# Fitting a minibinder to a Sordariales ABM domain

Let's begin with the surface our binder covers. It is a largely helical patch on an ABM domain-containing protein from Sordariales, where hydrophobic side chains lie among small polar residues and charged ones. An 89-residue minibinder meets it with strands and loops.

Here is the target: MPLNFIAMLYPKPDRVARVEEIARQVCESVHEKEPGVLKYQWFRAGGTDKPLIVVWETYLDQAAVDAHTSSPVMAWLVENDKKEENMAAPITVMPLEQFAGWENRS

And here is the starting binder: GPFDIDLVVLTARARTASGRELTIRVIAILDDPDDPDNFDPDDPDDPLPPPFVPAPGSNRPIVYYFFLPSPADAERALRRAERAIRRRP

Co-folded model of the target and the binder:
Amino acid sequence: MPLNFIAMLYPKPDRVARVEEIARQVCESVHEKEPGVLKYQWFRAGGTDKPLIVVWETYLDQAAVDAHTSSPVMAWLVENDKKEENMAAPITVMPLEQFAGWENRS
Amino acid sequence: GPFDIDLVVLTARARTASGRELTIRVIAILDDPDDPDNFDPDDPDDPLPPPFVPAPGSNRPIVYYFFLPSPADAERALRRAERAIRRRP
């Protein structure tokens, strides 16, 4: 059964462009190297004064989640957060359980 | 590539105080061995980084990311993480 998550990123207002640059490269790496990640979508949210980036992630199963957590790109992101200090507040990740809805109109 | 990083991954099993077995994974980031903020596994006052904990009921690992000076420190960081798990209920 697929596993869904929402991550909330709180960039400093002057670091948003840098975070988006990193995000594009991370998306390419995940798409290329992690076939167990079924959706990996990064959204702009919030306003100019309080930027928010929301990430919707869907994994094939728990093994896919584990592979992502142990990946070099994830380790790089952990180190980059320490080195560049791009975030105004700690990143949060929330598991989601679908209880209603549809994916395709057809 | 853009995400080159010097790392070591270690895995072990540990038992909580209640006897529940958990898998621990240590991701040791070795990219900056001279960083004074690196974790010192021999200093009991240096707190463990918070782990990534799997959803309740999962048998997947608890994951710690450590910044460490060398691969030798990764085994010692793993033992610190094991001791922390043993104190969990």

Every structure and binding effect we discuss is computed, and none is measured. Each variant is built on the best design so far, which we call the incumbent, and compared with it. Substitutions are always in the binder.

## I29->L, D37->G and V63->F

Compared with the starting design, I29->L, D37->G and V63->F produce far looser predicted binding. Beforehand, strand residue I29 rests against target A75, V78 and E79, strand residue V63 meets target T69, and loop residue D37 grazes target K82. The variant cannot be placed reliably on the target, so we have no new contacts to tell us which substitution matters. We keep the starting design.

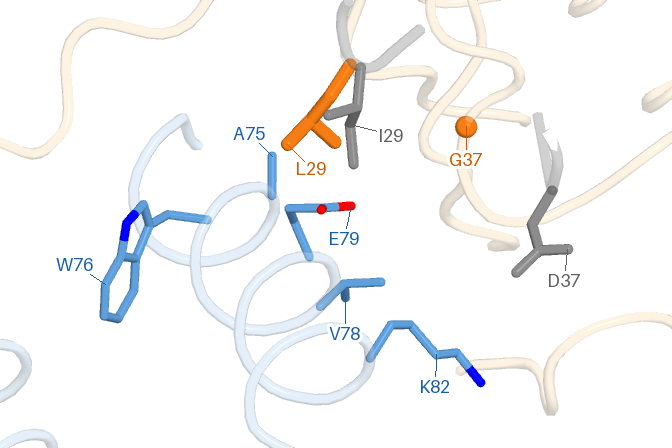
Here are I29->L and D37->G, with old side chains in gray, new ones in orange, and target A75, W76, V78, E79 and K82 in blue. Each close-up shows one of several predicted models, with close polar atoms joined by dashes; the description keeps to bonds found in a majority of the models.

## F3->M

The binder is altered by F3->M, and its predicted grip on the target loosens. From its loop, F3 nestles among target Q25, V26, S29, V73 and W76. Methionine gives no dependable arrangement to inspect. It is hydrophobic too, so we might infer that this site prefers the shape of a flat, rigid ring. F3 stays.

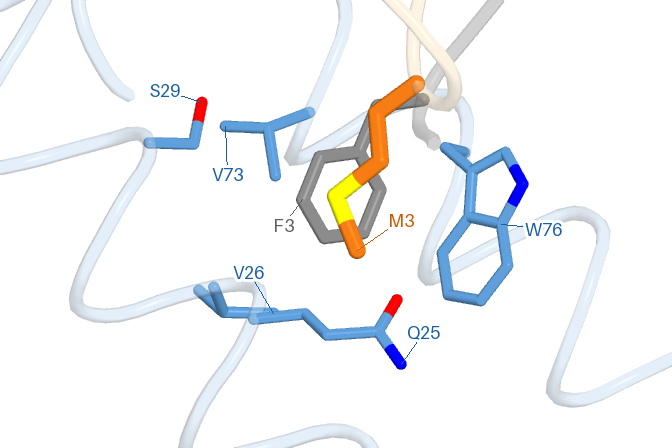
F3->M appears with target Q25, V26, S29, V73 and W76.

## I5->P and R60->G

Engineered into the incumbent, I5->P and R60->G tighten predicted binding. Both sit in loops. Proline keeps isoleucine's contacts with target P72, A75 and W76 but gives up E79. Where arginine leans on target Q62, glycine only brushes it.

Meanwhile, binder S58 gains a hydrogen bond to target Q62, and binder D31 a salt bridge to target K82. Perhaps glycine lets its loop settle more comfortably, though we cannot separate the substitutions here. Both go forward in the new incumbent.

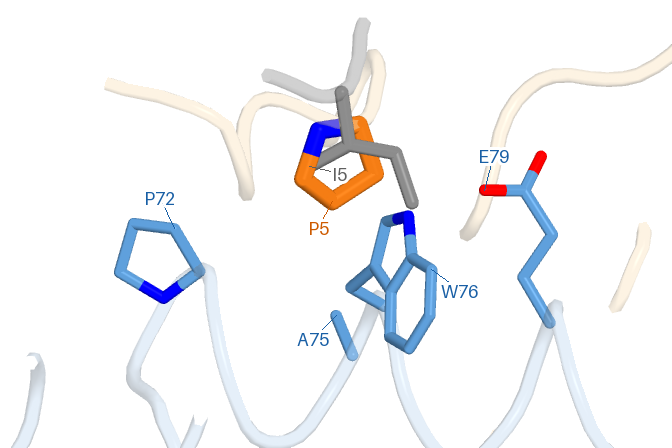
I5->P is shown beside target P72, A75, W76 and E79.

## R25->M and I27->G

Set against the incumbent, R25->M and I27->G produce much weaker computed binding. On the binder's second strand, R25 hydrogen-bonds to target S70, and I27 lies against that same serine. Methionine keeps contact but loses the bond, while glycine has no lasting contact. Glycine also tends to destabilize strands, so both the interface and the fold may suffer. We take neither substitution.

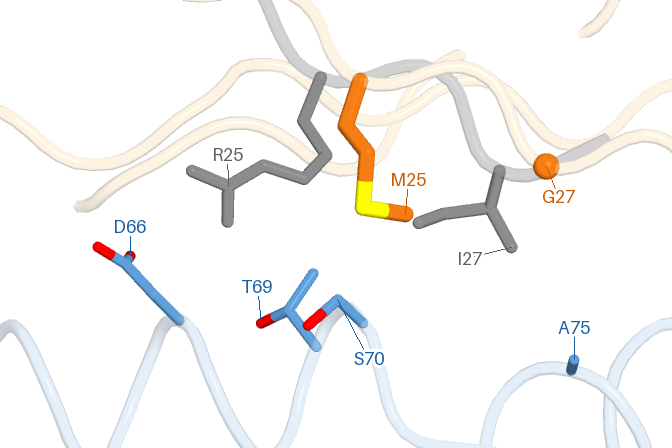
R25->M and I27->G are drawn with target D66, T69, S70 and A75.

## F3->G and Y65->F

Now the binder receives F3->G and Y65->F, and its modelled hold slackens greatly. Glycine removes the ring that sits by target V26 and W76. On the third strand, Y65 contacts target M74 and V78 and hydrogen-bonds to the backbone of target T69, using a hydroxyl that phenylalanine lacks. Either loss could matter, but the resulting complex is too uncertain to say. The incumbent stands.

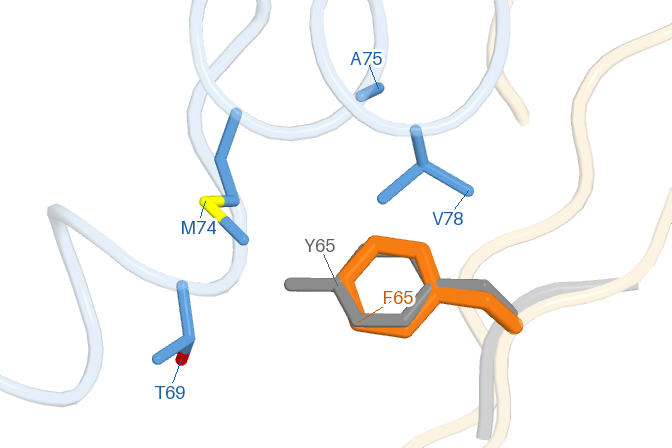
Y65->F is laid onto the earlier design's pose, beside target T69, M74, A75 and V78.

## P5->I, F67->Q and I85->V

Built into the incumbent, P5->I, F67->Q and I85->V strengthen predicted binding. The restored I5 reaches target E79 again, alongside P72, A75 and W76. On the third strand, glutamine merely skims target K82, where phenylalanine covers target V78, E79 and K82. Binder position 85, in the helix, has no persistent target contact either way.

Elsewhere, binder R25 trades its hydrogen bond to target S70 for a salt bridge with target D66, and binder D31 loses its bridge to target K82. These mixed changes do not clearly explain the gain. All three substitutions go forward.

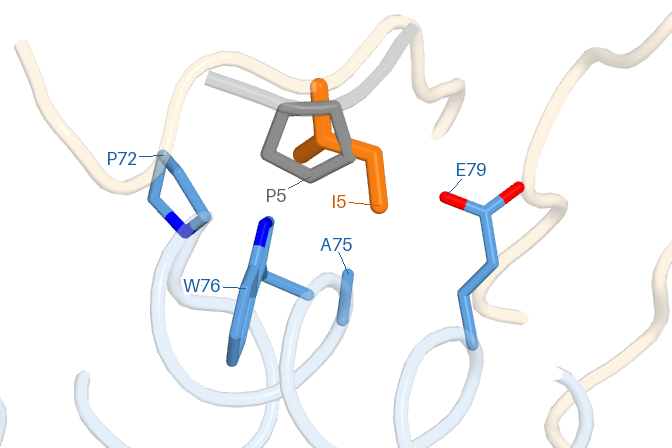
P5->I appears with target P72, A75, W76 and E79.

## I29->R, D37->W and P61->K

Relative to the incumbent, I29->R, D37->W and P61->K give far looser predicted binding. Arginine brings a charge to where I29 meets the target's hydrophobic A75 and V78. In the loops, tryptophan adds bulk near target K82, and lysine replaces a rigid proline resting on target D66. Any of these could be disruptive, and we have no trustworthy placement to decide among them. All are dropped.

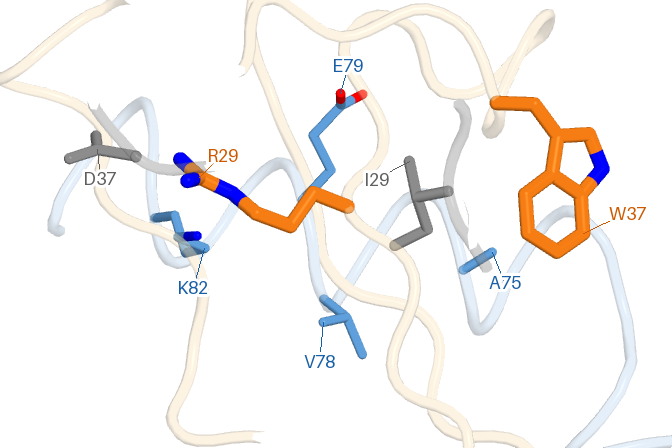
D37->W and I29->R are laid onto the earlier design's pose, with target A75, V78, E79 and K82.

## L7->I, R25->I and I27->H

The binder is changed by L7->I, R25->I and I27->H, and its expected grip weakens sharply. In the incumbent's strands, L7 lightly touches the target around P72, R25 pairs with target D66, and I27 meets target S70. Isoleucine cannot replace that salt bridge, which may be part of the cost, but the variant's contacts remain unresolved. We keep the incumbent.

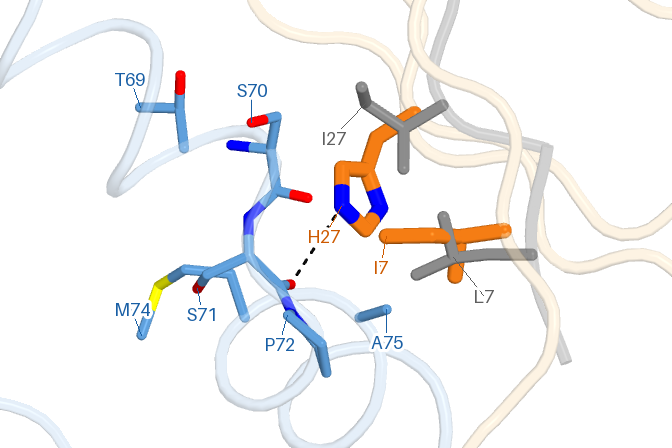
I27->H and L7->I are shown with target T69, S70, S71, P72, M74 and A75.

## F3->L and G60->Q

Introduced into the incumbent, F3->L and G60->Q greatly loosen modelled binding. Leucine may cover target V26, V73 and W76 less well than the ring does, and glutamine may restrict the binder loop near target Q62. No convincing complex emerges, so both ideas remain conjecture. Neither substitution is kept.

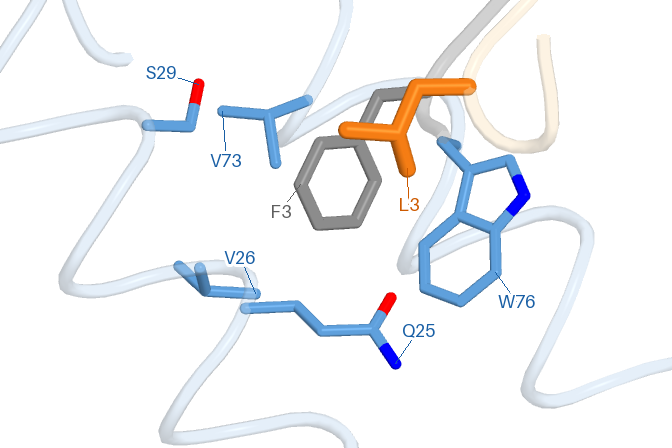
F3->L is drawn beside target Q25, V26, S29, V73 and W76.

## F3->Y

Compared with the incumbent, F3->Y produces far weaker predicted binding. Tyrosine still meets target Q25 and V73, but loses phenylalanine's packing with V26, S29 and W76. Although contacts appear elsewhere, binder I5 also slips from target A75 and E79, and binder I29 from target V78. The only addition is a hydroxyl, which suggests that this site has little room for a polar group at the ring's tip. F3 stays.

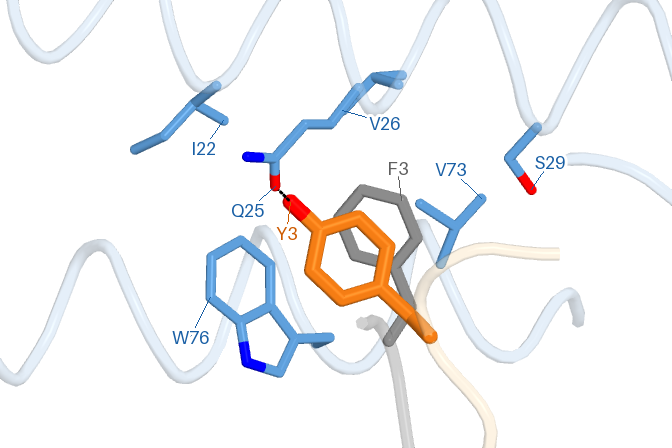
F3->Y appears among target I22, Q25, V26, S29, V73 and W76.

## Q67->F

The binder is altered by Q67->F, and its predicted grip tightens. Glutamine's glancing contact with target K82 gives way to a ring lying across target V78, E79 and K82. Glutamate and lysine have hydrocarbon stems beneath their charged tips, so with valine they plausibly make a good seat for phenylalanine. Binder D35 also gains a salt bridge to target K82.

This is our new incumbent. Notice that F67->Q arrived in a successful group, yet reversing it helps: a group's success does not vouch for each member.

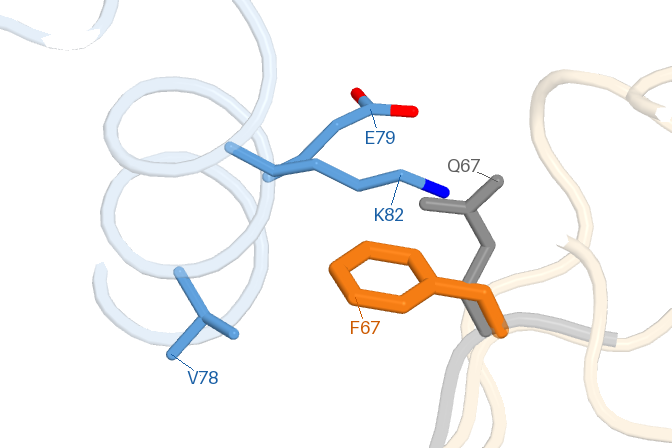
Q67->F is shown with target V78, E79 and K82.

## I29->R, A55->K and P61->L

Engineered into the incumbent, I29->R, A55->K and P61->L severely weaken computed binding. Long, charged side chains replace I29, against target A75 and V78, and loop residue A55, against target P95. Binder P61 only brushes target Q62 and D66, but may shape its loop. Charge at hydrophobic contacts is a reasonable suspect, though no reliable structure confirms it. We discard all three.

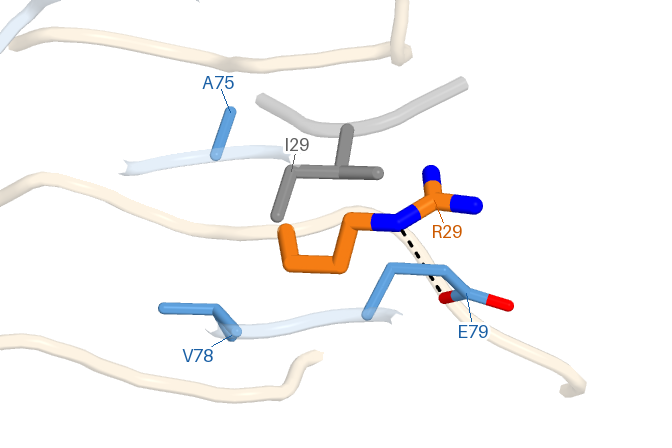
I29->R is drawn with target A75, V78 and E79.

## G60->T and Y65->F

Next to the incumbent, G60->T and Y65->F yield much looser predicted binding. Threonine adds a hydrogen bond to target Q62, which glycine scarcely reaches. Phenylalanine stays against target M74 and V78, but loses tyrosine's bond to the backbone of target T69. That bond may be an important anchor, or the loop may need glycine's flexibility, and this pair cannot tell us which. G60 and Y65 remain.

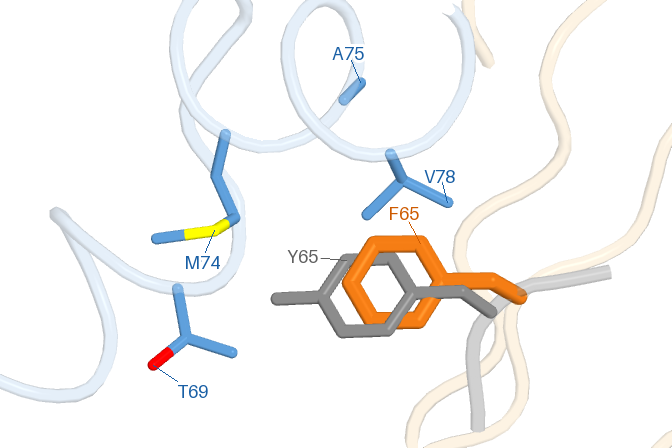
Y65->F appears beside target T69, M74, A75 and V78.

## I27->V and D35->R

The binder takes on I27->V and D35->R, and its modelled hold loosens. Valine, like isoleucine, only grazes target T69, S70 and A75. The charge reversal at loop position 35 moves its salt bridge from target K82 to target E79, while binder D37 picks up the bridge to that lysine. The contacts offer no obvious reason for the decline. The incumbent stays.

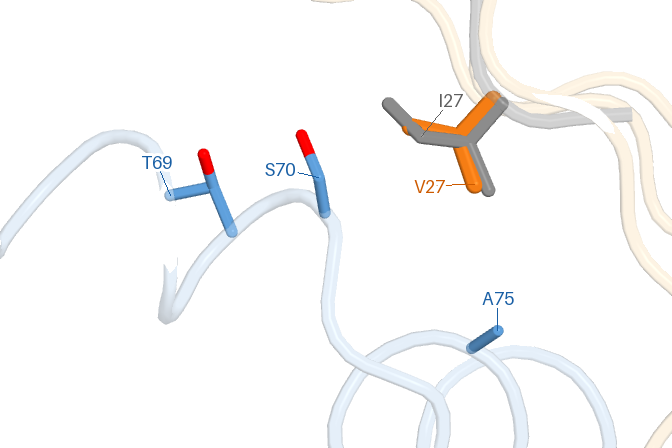
I27->V is shown beside target T69, S70 and A75.

## L7->I and I27->L

Placed in the incumbent, L7->I and I27->L greatly loosen predicted binding. Binder position 7 shifts from target P72 to A75, and position 27 goes from light contact to resting on target S70. Binder R25 swaps its salt bridge with target D66 for a hydrogen bond to target S70, and binder A55 leaves target P95. Merely moving side-chain branches seems enough to rearrange the fit. Neither substitution goes forward.

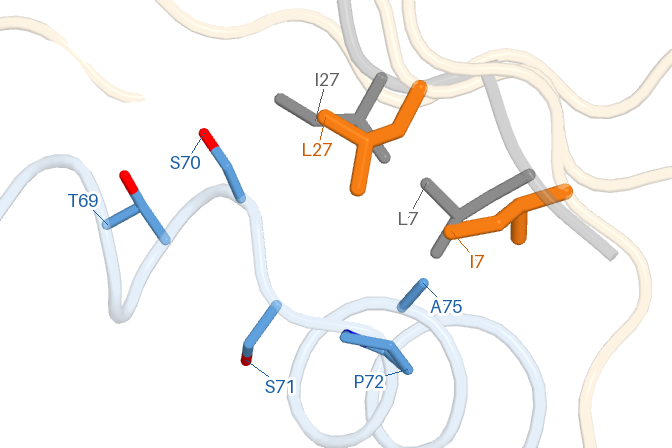
I27->L and L7->I appear with target T69, S70, S71, P72 and A75.

## D35->G, D37->P and F52->Y

Compared with the incumbent, D35->G, D37->P and F52->Y produce far looser expected binding. In the binder's loops, D35 forms a salt bridge with target K82, D37 brushes that lysine, and F52 rests on target V93. None of the replacements keeps a stable contact, so the loops appear to lose their purchase, though we cannot apportion the cost. The incumbent is retained.

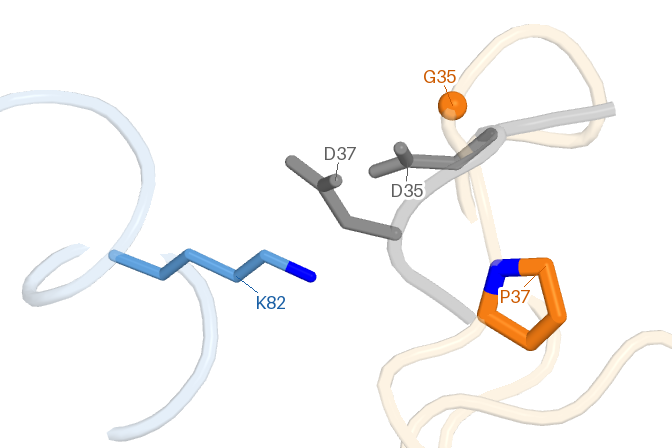
D35->G and D37->P are drawn with target K82.

## The design with R60->G and I85->V

Our best design overall is the incumbent established by Q67->F: GPFDIDLVVLTARARTASGRELTIRVIAILDDPDDPDNFDPDDPDDPLPPPFVPAPGSNGPIVYYFFLPSPADAERALRRAERAVRRRP

Its predicted binding is far better than the starting design's. Binder positions 5 and 67 have returned to their original residues, leaving only R60->G and I85->V. Neither is tested alone and neither makes a substantial target contact, so any benefit from them is probably indirect.

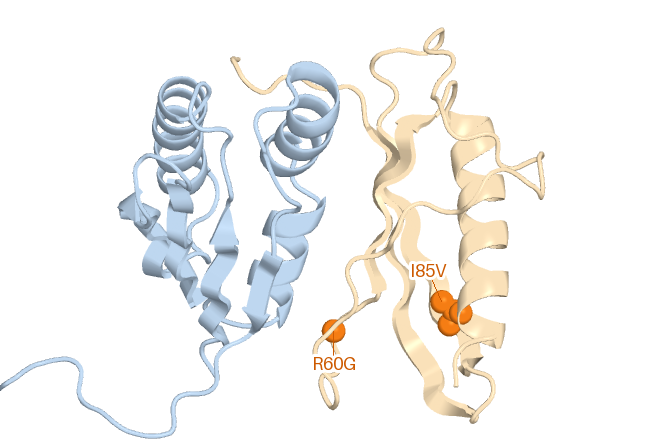
The whole final complex shows the target in pale blue and the binder in pale orange, with side chains that differ from the start as orange spheres.

So what does this target want? The predictions favor hydrophobic coverage of its helices. The clearest evidence is for phenylalanine at binder position 3, against target V26, V73 and W76, and at binder position 67, across target V78, E79 and K82. Binder I5 and I29 add aliphatic packing around target A75, while binder F52 and A55 reach target V93 and P95.

The favored design also has polar anchors, although no variant isolates them. Binder Y65 bonds to the backbone of target T69, positive binder R25 pairs with target D66, and negative binder D35 pairs with target K82.

The predictions argue against methionine or tyrosine at binder position 3, and glutamine at 67. More tentatively, because the substitutions come in groups, they discourage putting charge at binder positions 29 and 55, reshaping binder L7 and I27, replacing binder G60, or removing those polar anchors.